Binder design against a DUF4440 domain protein from Rhodococcus

The target is a DUF4440 domain-containing protein from an unclassified Rhodococcus; the sequence shown may be one domain of it.

Target sequence: MAIEHVIGLEKALLDPATRSSQTELDRLLDPSFEEIGASGRLWTRREMIAALIDAPESEPIKSANFNGRRIADDIVHVTYETWHEDRHARRSSWWRRVDAGWTLLFHQGTPIQAVARKRSADIKTALPR

The binder is a 63-residue minibinder.

Starting binder sequence: MSERARREREEIERLLRMIRERAKTEEDYKELSKAEFYYDKYYPTLTLKKAKEVLEEIKRRNR

The predicted pose of the binder on its target:
Amino acid sequence: MAIEHVIGLEKALLDPATRSSQTELDRLLDPSFEEIGASGRLWTRREMIAALIDAPESEPIKSANFNGRRIADDIVHVTYETWHEDRHARRSSWWRRVDAGWTLLFHQGTPIQAVARKRSADIKTALPR
Amino acid sequence: MSERARREREEIERLLRMIRERAKTEEDYKELSKAEFYYDKYYPTLTLKKAKEVLEEIKRRNR
Repeated sequence: MAIEHVIGLEKALLDPATRSSQTELDRLLDPSFEEIGASGRLWTRREMIAALIDAPESEPIKSANFNGRRIADDIVHVTYETWHEDRHARRSSWWRRVDAGWTLLFHQGTPIQAVARKRSADIKTALPR
Repeated sequence: MSERARREREEIERLLRMIRERAKTEEDYKELSKAEFYYDKYYPTLTLKKAKEVLEEIKRRNR
């Protein structure tokens, strides 16, 4: 199924072997690929590939809670969570059907922070506690 | 997020701002990109180390 296949590709991009392979990155990243980082920086395809190839080896990134939705004939939206060291993030990816395969068109990770219980009431507008 | 993690995040963001304000050369921007990559991929230990190195080199050059 397309959704299960695309989730498999997302998981492959977390694999250190894939992340250090020019050939695999060229295959998996759409020509128009972009990523918005937690820093607010917009990464182009070329910048992201160069950075991934140059990065030192690190501990495997833990991931879970993958959910995929086919939102158009040629688009699958994937969400999931990752943990590395003590940082937790929710991630969103848009995959596009191209010829016989799928390529990653867009990615964004957003840090997940513990909700400050003492201050939650100050920020809600109409939500009960 | 623990107090330690929050303080680390704030320090990293501060260092990145200082580097962005002071970067001039192609090498400066390349090294900044490495720190931003580590931060964006959630490698705080590597981010902190790289950002400190980059900022110290820029400060050394500009003395």

The site on the target mixes several surfaces. Helices supply Arg19, Glu47, Met48, Ala50, Ala51, Leu52 and Asp54. Strands supply Glu35, Gly37, Arg41, Trp43, His84 and Arg87, and loops add Ala38, Ser39, Ala55, Pro56, Glu57, Ser58, Glu85 and Asp86. So there is a greasy patch, with charges of both signs around it. Every structure and every outcome below is computed, not measured: plausible, but untested. The starting binder has no reliable modelled placement on the target, so its contacts can't be stated.

The first round makes two changes in helix 2 of the binder, Lys34 to Arg and Asp40 to Lys. What the old residues touch is unknown. When you put this pair into the binder, predicted affinity for the target falls, and the starting design stays the best design so far. The new placement is uncertain too, so no contact explains the drop. Turning an acid into a base at position 40 is the more drastic change, but the two aren't separated.

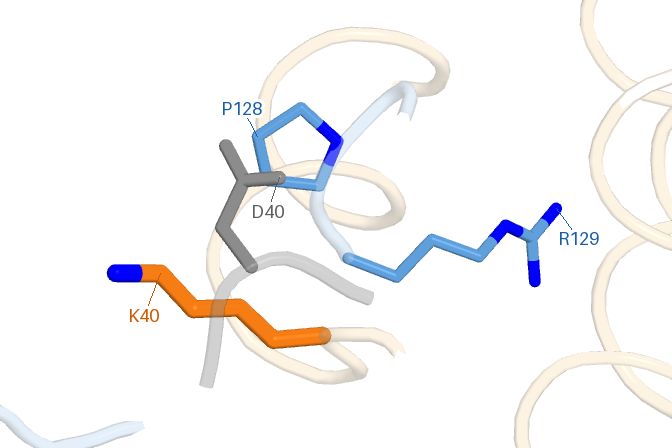
Asp40 to Lys, with the old side chain in gray, the new one in orange and target residues Pro128 and Arg129 in blue; the old binder is laid onto the new pose. Here and below, any dashes link polar atoms that lie close in one sampled model; the text counts only contacts that most of the models share.

The next round changes Asp40 to Trp in helix 2 and Pro44 to His at helix 3, again with no dependable contacts beforehand. If we introduce both, what the model expects is looser binding, and neither is kept. The new pose is no clearer. Tryptophan replaces a small charged side chain with a large aromatic one, which may not suit this spot, though the histidine could share the blame.

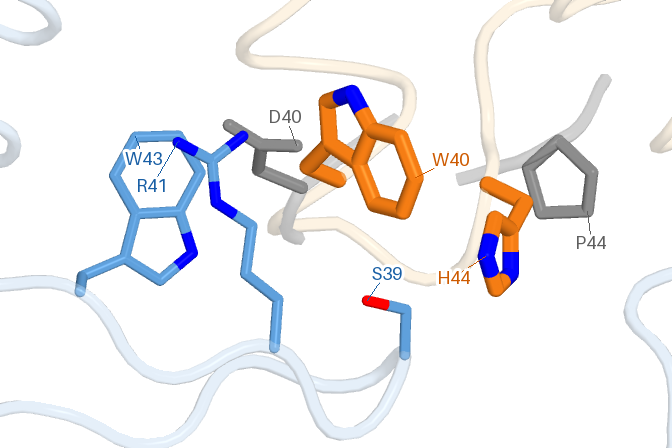
Asp40 to Trp and Pro44 to His near target residues Ser39, Arg41 and Trp43, with the old binder laid onto the new pose.

Now Arg20 in helix 1 becomes Leu and Tyr39 in helix 2 becomes Phe. The old contacts are still unknown. In terms of binding the target, this pair presumably makes the binder inferior to the best design so far, so it is dropped. Both changes remove polar groups, but without a trustworthy pose the cause stays open.

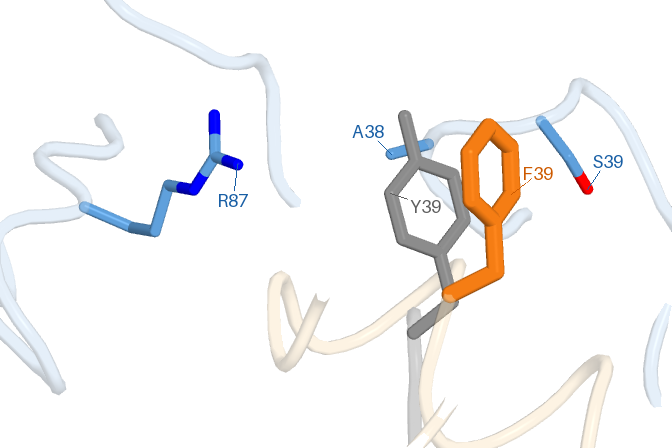
Tyr39 to Phe near target residues Ala38, Ser39 and Arg87.

The following round pairs Ala5 to Glu in helix 1 with Lys41 to Gln in helix 2, starting from the same unplaced binder. Under this double variant, interaction with the target is predicted to be favoured, and both changes are carried forward. The model now settles on a pose. Glu5 packs against the target's Arg87 and forms a salt bridge with it, while Gln41 hydrogen-bonds to Arg19 and Glu35. Opposite charges probably help at position 5, but the gain can't be divided between the two.

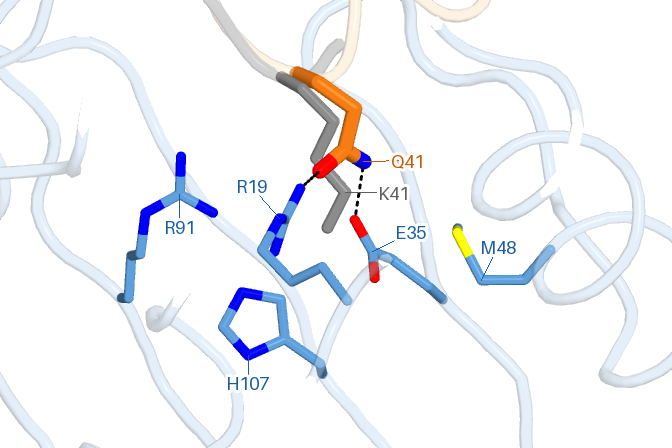
Lys41 to Gln near target residues Arg19, Glu35, Met48, Arg91 and His107.

Next come Arg4 to Glu in helix 1 and Phe37 to His in helix 2. Arg4 has no lasting contact with the target, whereas Phe37 sits against Trp43, Met48, Ala51 and Leu52. The double variant is annotated as affinity-lowering, by prediction, and is set aside. The confident pose disappears. Histidine is more polar than phenylalanine and probably fits a greasy patch less well, though Arg4 changed too.

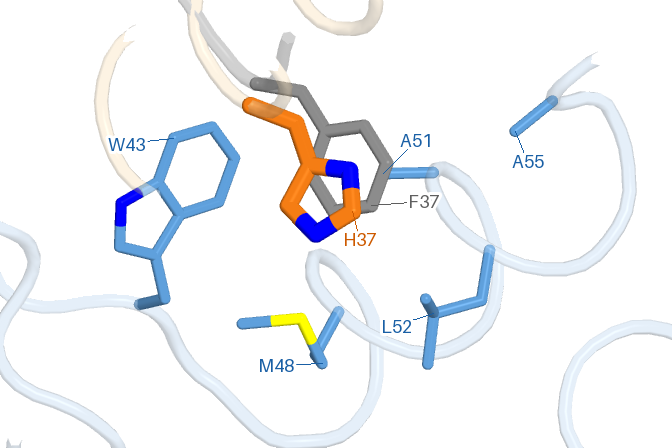
Phe37 to His near target residues Trp43, Met48, Ala51, Leu52 and Ala55.

This round changes Ile12 to Met in helix 1 and Leu46 to Trp in helix 3. Ile12 makes no steady contact; Leu46 rests on the target's Pro56. Relative to the best design so far, the pair seems to disfavor complex formation in the model, and it is not kept. The placement is lost again. Tryptophan's bulk may be too much beside Pro56, but the contacts can't confirm it.

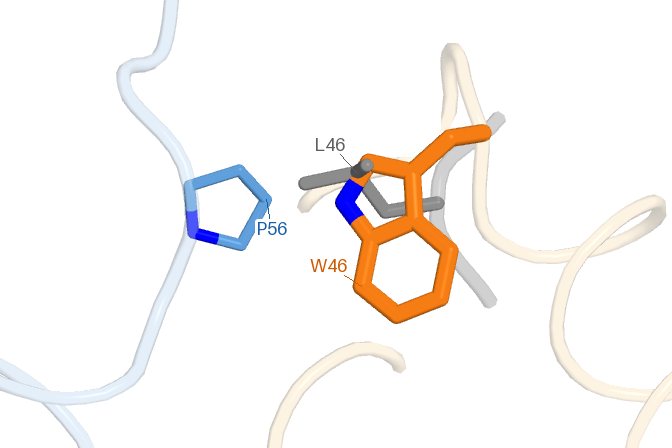
Leu46 to Trp near target residue Pro56, with the variant laid onto the earlier design's pose.

A single change follows, Tyr42 to Asn, in the loop between helices 2 and 3. Tyr42 lies against the target's Ala38, Arg87, Ala89, Arg91 and Pro111. When you put Asn42 into the binder, predicted affinity for the target holds, and the tyrosine stays. Asn42 touches only Arg87. Why so much lost contact costs so little is not something the contacts explain.

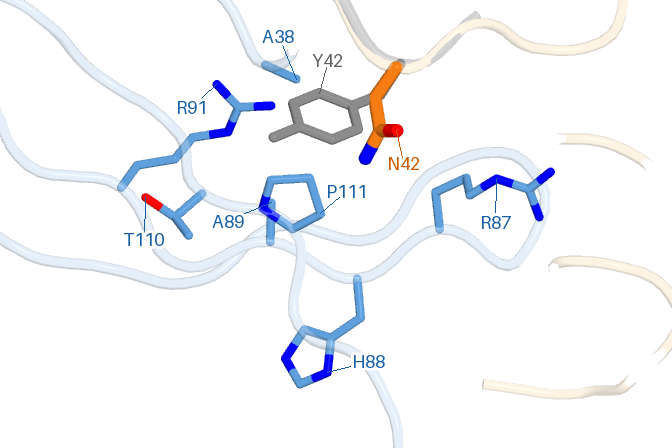
Tyr42 to Asn near target residues Ala38, Arg87, His88, Ala89, Arg91, Thr110 and Pro111.

Position 5 is next, with Glu5 to Met. The glutamate packs on Arg87 and pairs with its charge. If we introduce Met5, what we should see, according to the model, is steady binding, so Glu5 remains. The methionine packs on Asp86 and Arg87, and the binder's Tyr42 gains a backbone hydrogen bond to His84. Methionine's long, flexible side chain perhaps makes up in packing what it loses in charge.

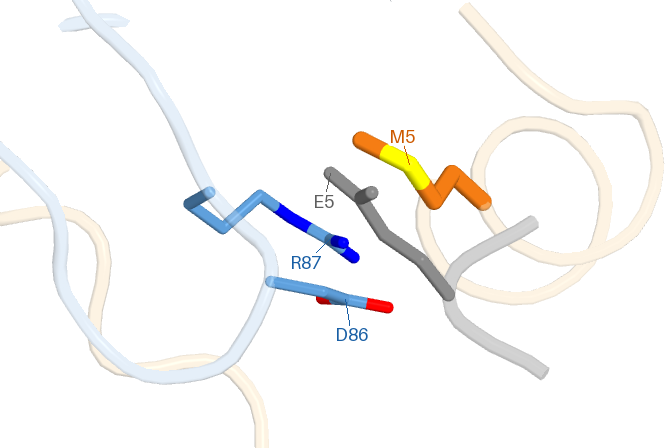
Glu5 to Met near target residues Asp86 and Arg87.

Now Asp40 to His, alone. Asp40 packs on the target's Gly37, and its side chain hydrogen-bonds to the backbone of Ala38 and Ser39 and to the side chains of Ser39 and Trp43. In terms of binding the target, His40 presumably makes the binder inferior to the best design so far, and it is rejected. No clear pose survives. A histidine ring lacks the compact, charged carboxylate of aspartate, so it probably can't reproduce that network.

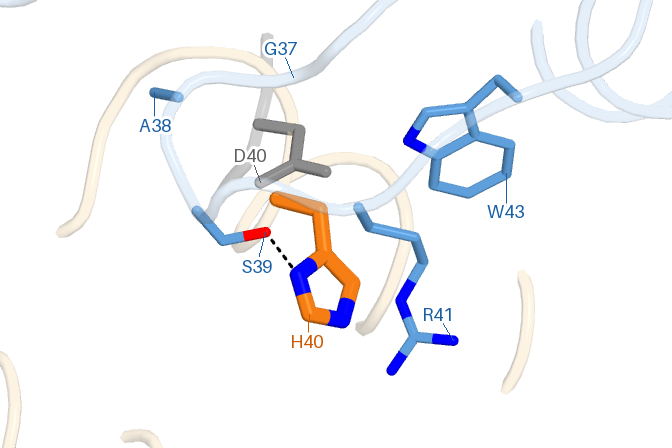
Asp40 to His near target residues Gly37, Ala38, Ser39, Arg41 and Trp43.

Phe37 returns, this time changed alone to Asp. The phenylalanine still covers Trp43, Met48, Ala51 and Leu52. Under the Asp37 variant, interaction with the target is predicted to be strongly disfavoured, and the change is discarded. The pose falls apart. A negative charge most likely has no good partner among these largely nonpolar side chains.

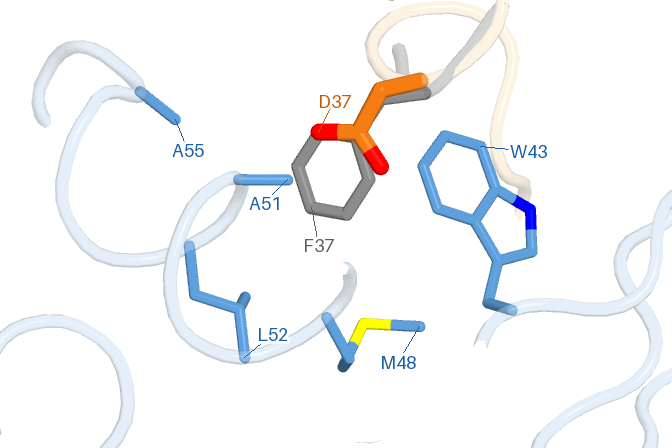
Phe37 to Asp near target residues Trp43, Met48, Ala51, Leu52 and Ala55, with the variant laid onto the earlier design's pose.

Here Ser33 becomes Phe and Phe37 becomes Gln, both in helix 2. Ser33 hydrogen-bonds to the target's Arg41, and Phe37 makes the packing just described. This double variant is annotated as strongly affinity-lowering, again by prediction, and goes no further. Its placement is unreliable. Glutamine is uncharged but still polar, which would suit the greasy patch poorly; the Ser33 change may add to the damage.

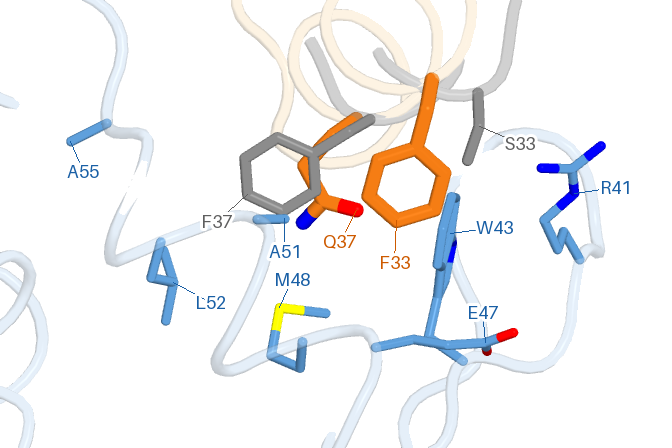
Ser33 to Phe and Phe37 to Gln near target residues Arg41, Trp43, Glu47, Met48, Ala51, Leu52 and Ala55.

Two more helix 2 changes come together, Glu36 to Arg and Tyr38 to Phe. Glu36 forms a salt bridge with the target's Arg41, and Tyr38 packs on Ala55 and Pro56. Relative to the best design so far, the pair seems to disfavor complex formation by a wide margin in the model, and neither is kept. No firm pose remains. An arginine facing Arg41 would presumably repel it, but the share owed to Phe38 is unknown.

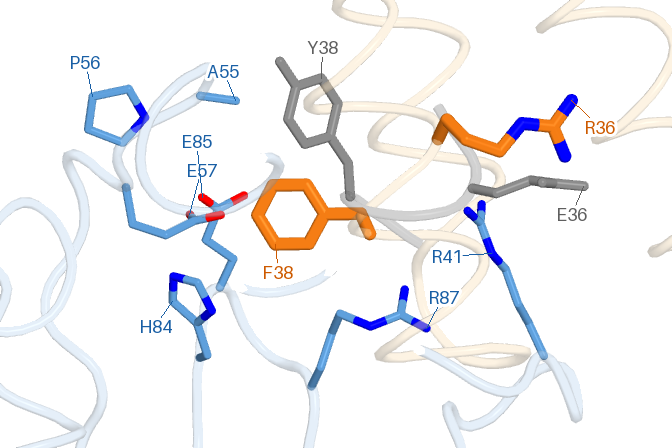
Glu36 to Arg and Tyr38 to Phe near target residues Arg41, Ala55, Pro56, Glu57, His84, Glu85 and Arg87.

Position 38 is now changed alone, Tyr38 to Trp, from the same packing on Ala55 and Pro56. When you put Trp38 into the binder, predicted affinity for the target rises by a large step, and the change is carried forward. The binder shifts, and Trp38 packs on Arg19, Ala51, Leu52 and Ala55. Lys34 now reaches Ala50 and Ala51, while Phe37 loses Leu52 and Gln41 loses its bond to Arg19. The larger aromatic surface probably covers more of the patch.

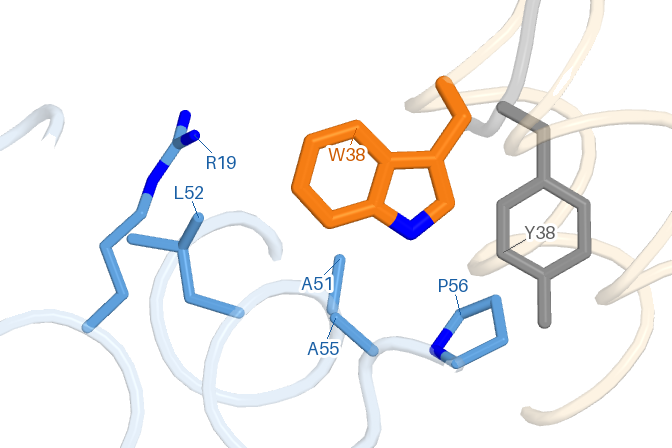
Tyr38 to Trp near target residues Arg19, Ala51, Leu52, Ala55 and Pro56.

This round takes Glu5 to Ala in helix 1 and Tyr43 to Pro in the loop. Glu5 pairs with Arg87; Tyr43 packs on Ile61, His84 and Arg91 and hydrogen-bonds to Arg91. If we introduce both, what the model expects is much looser binding, so both are dropped. Ala5 touches nothing, and Pro43 packs on His84 and Glu85. The binder moves, losing salt bridges from Arg4 to Asp86 and from Glu8 to Arg87. Alanine is probably too short to fill its spot, but the two changes remain entangled.

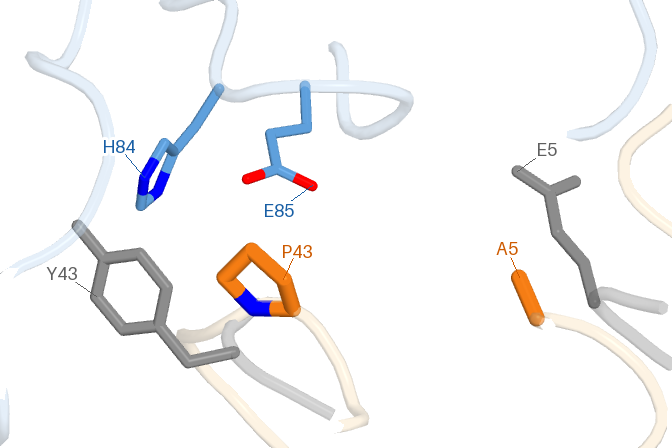
Glu5 to Ala and Tyr43 to Pro near target residues His84 and Glu85, with the old binder laid onto the new pose.

Tyr43 to Pro appears again, now with Glu57 to Arg in helix 3. Tyr43 has the contacts just listed, and Glu57 has none that last. In terms of binding the target, this pair presumably makes the binder superior to the best design so far, and both changes are carried forward. Pro43 packs on His84, Glu85 and Arg87, while Arg57 stays clear of the target. In the shifted pose, Trp38's side chain hydrogen-bonds to the backbone of Ala51, though Glu5 loses Arg87. The stiffer proline may suit the loop, but credit can't be split.

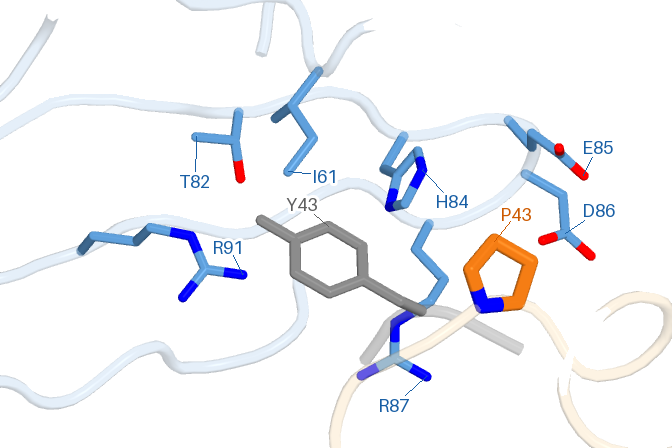
Tyr43 to Pro near target residues Ile61, Thr82, His84, Glu85, Asp86, Arg87 and Arg91.

Next, Gln41 goes to Lys and Pro43 goes to Tyr, reversing two earlier changes. Gln41 hydrogen-bonds to Glu35 through its side chain and to Arg87 through its backbone; Pro43 packs as above. Under this double variant, interaction with the target is predicted to be strongly disfavoured, and it is not kept. Lys41 gains a salt bridge with Glu35 but sits near the like-charged Arg91, and Tyr43 touches only His84. Trp38 also loses its bond to Ala51. Repulsion from Arg91 may contribute, alongside the change at 43.

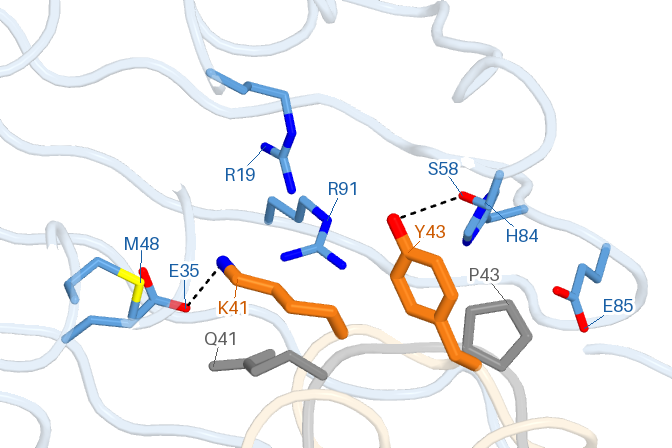
Gln41 to Lys and Pro43 to Tyr near target residues Arg19, Glu35, Met48, Ser58, His84, Glu85 and Arg91.

Glu53 to Arg, in helix 3, stands alone. Glu53 has no steady contact with the target. The variant is annotated as strongly affinity-lowering, as a prediction, and Glu53 stays. Arg53 touches nothing either. Elsewhere, Asp40 loses its packing on Ser39 and Pro43 its packing on His84, while Phe37 regains Leu52. These small shifts don't explain so large a drop.

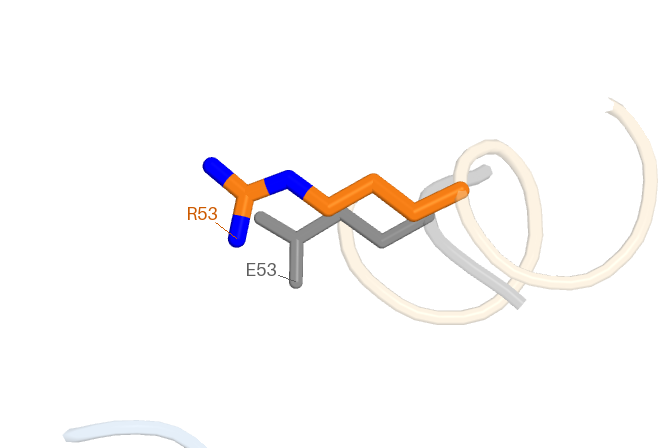
Glu53 to Arg, with no target residue close enough to be drawn.

Another pair involves helix 3, Pro44 to Thr and Leu46 to Asp. Pro44 has no steady contact; Leu46 packs on Pro56, Ser58 and Glu85. Relative to the best design so far, the pair seems to disfavor complex formation heavily in the model, and it is rejected. Thr44 touches Glu85, but Asp46 touches nothing, and the shifted binder loses Lys34's contacts with Ala50, Ala51 and Asp54. Swapping a greasy side chain for an acid near Glu85 is a likely cause, though Thr44 came with it.

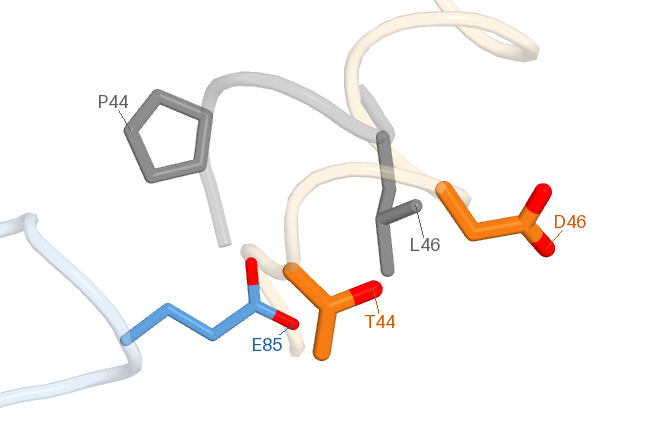
Pro44 to Thr and Leu46 to Asp near target residue Glu85, with the old binder laid onto the new pose.

The best design overall is therefore the one carrying Ala5 to Glu, Lys41 to Gln, Tyr38 to Trp, Tyr43 to Pro and Glu57 to Arg. It is predicted to be far better than the starting binder, with a confident modelled interface.

Final binder sequence: MSERERREREEIERLLRMIRERAKTEEDYKELSKAEFWYDQYPPTLTLKKAKEVLERIKRRNR

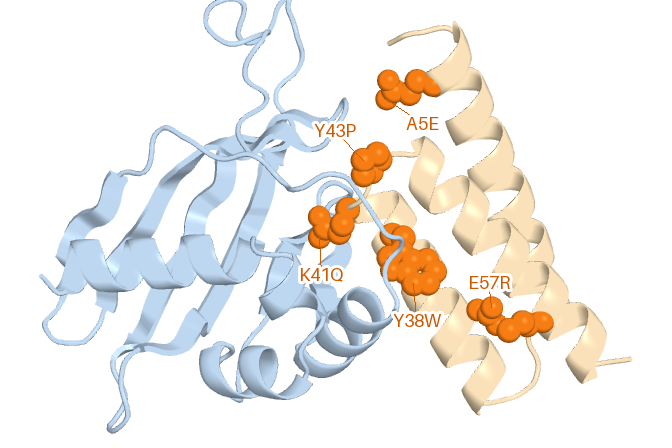
The whole final complex, with the target in pale blue, the binder in pale orange and the side chains that differ from the start as orange spheres.

What does this target want from a binder? The predictions favor a helix 2 that carries most of the interface. Position 37 wants a greasy aromatic: Phe37 covers Trp43, Met48 and Ala51, and every polar or charged replacement tried there does worse, with aspartate failing on its own. Position 38 wants tryptophan, whose gain over tyrosine is seen in isolation. Position 40 wants aspartate, which hydrogen-bonds around Ala38, Ser39 and Trp43; histidine alone does worse, as do lysine and tryptophan in pairs.

Other preferences are less certain because changes came together. Glutamine looks better than lysine at 41, proline often looks better than tyrosine at 43, and leucine looks best kept at 46. Glu36 opposite Arg41 also seems worth keeping. Lys34 and Lys50 both pair with Asp54 in the final model, but Lys50 is never tested and Lys34 only once, in a pair. Position 5 accepts glutamate or methionine, and position 42 accepts tyrosine or asparagine, at least in the earlier design where they were tried.

What to avoid is polarity or charge against the greasy patch, and probably extra positive charge near Arg41 and Arg91. Glu53 is a caution: a residue that touches nothing can still matter in the predictions, for reasons the contacts don't show.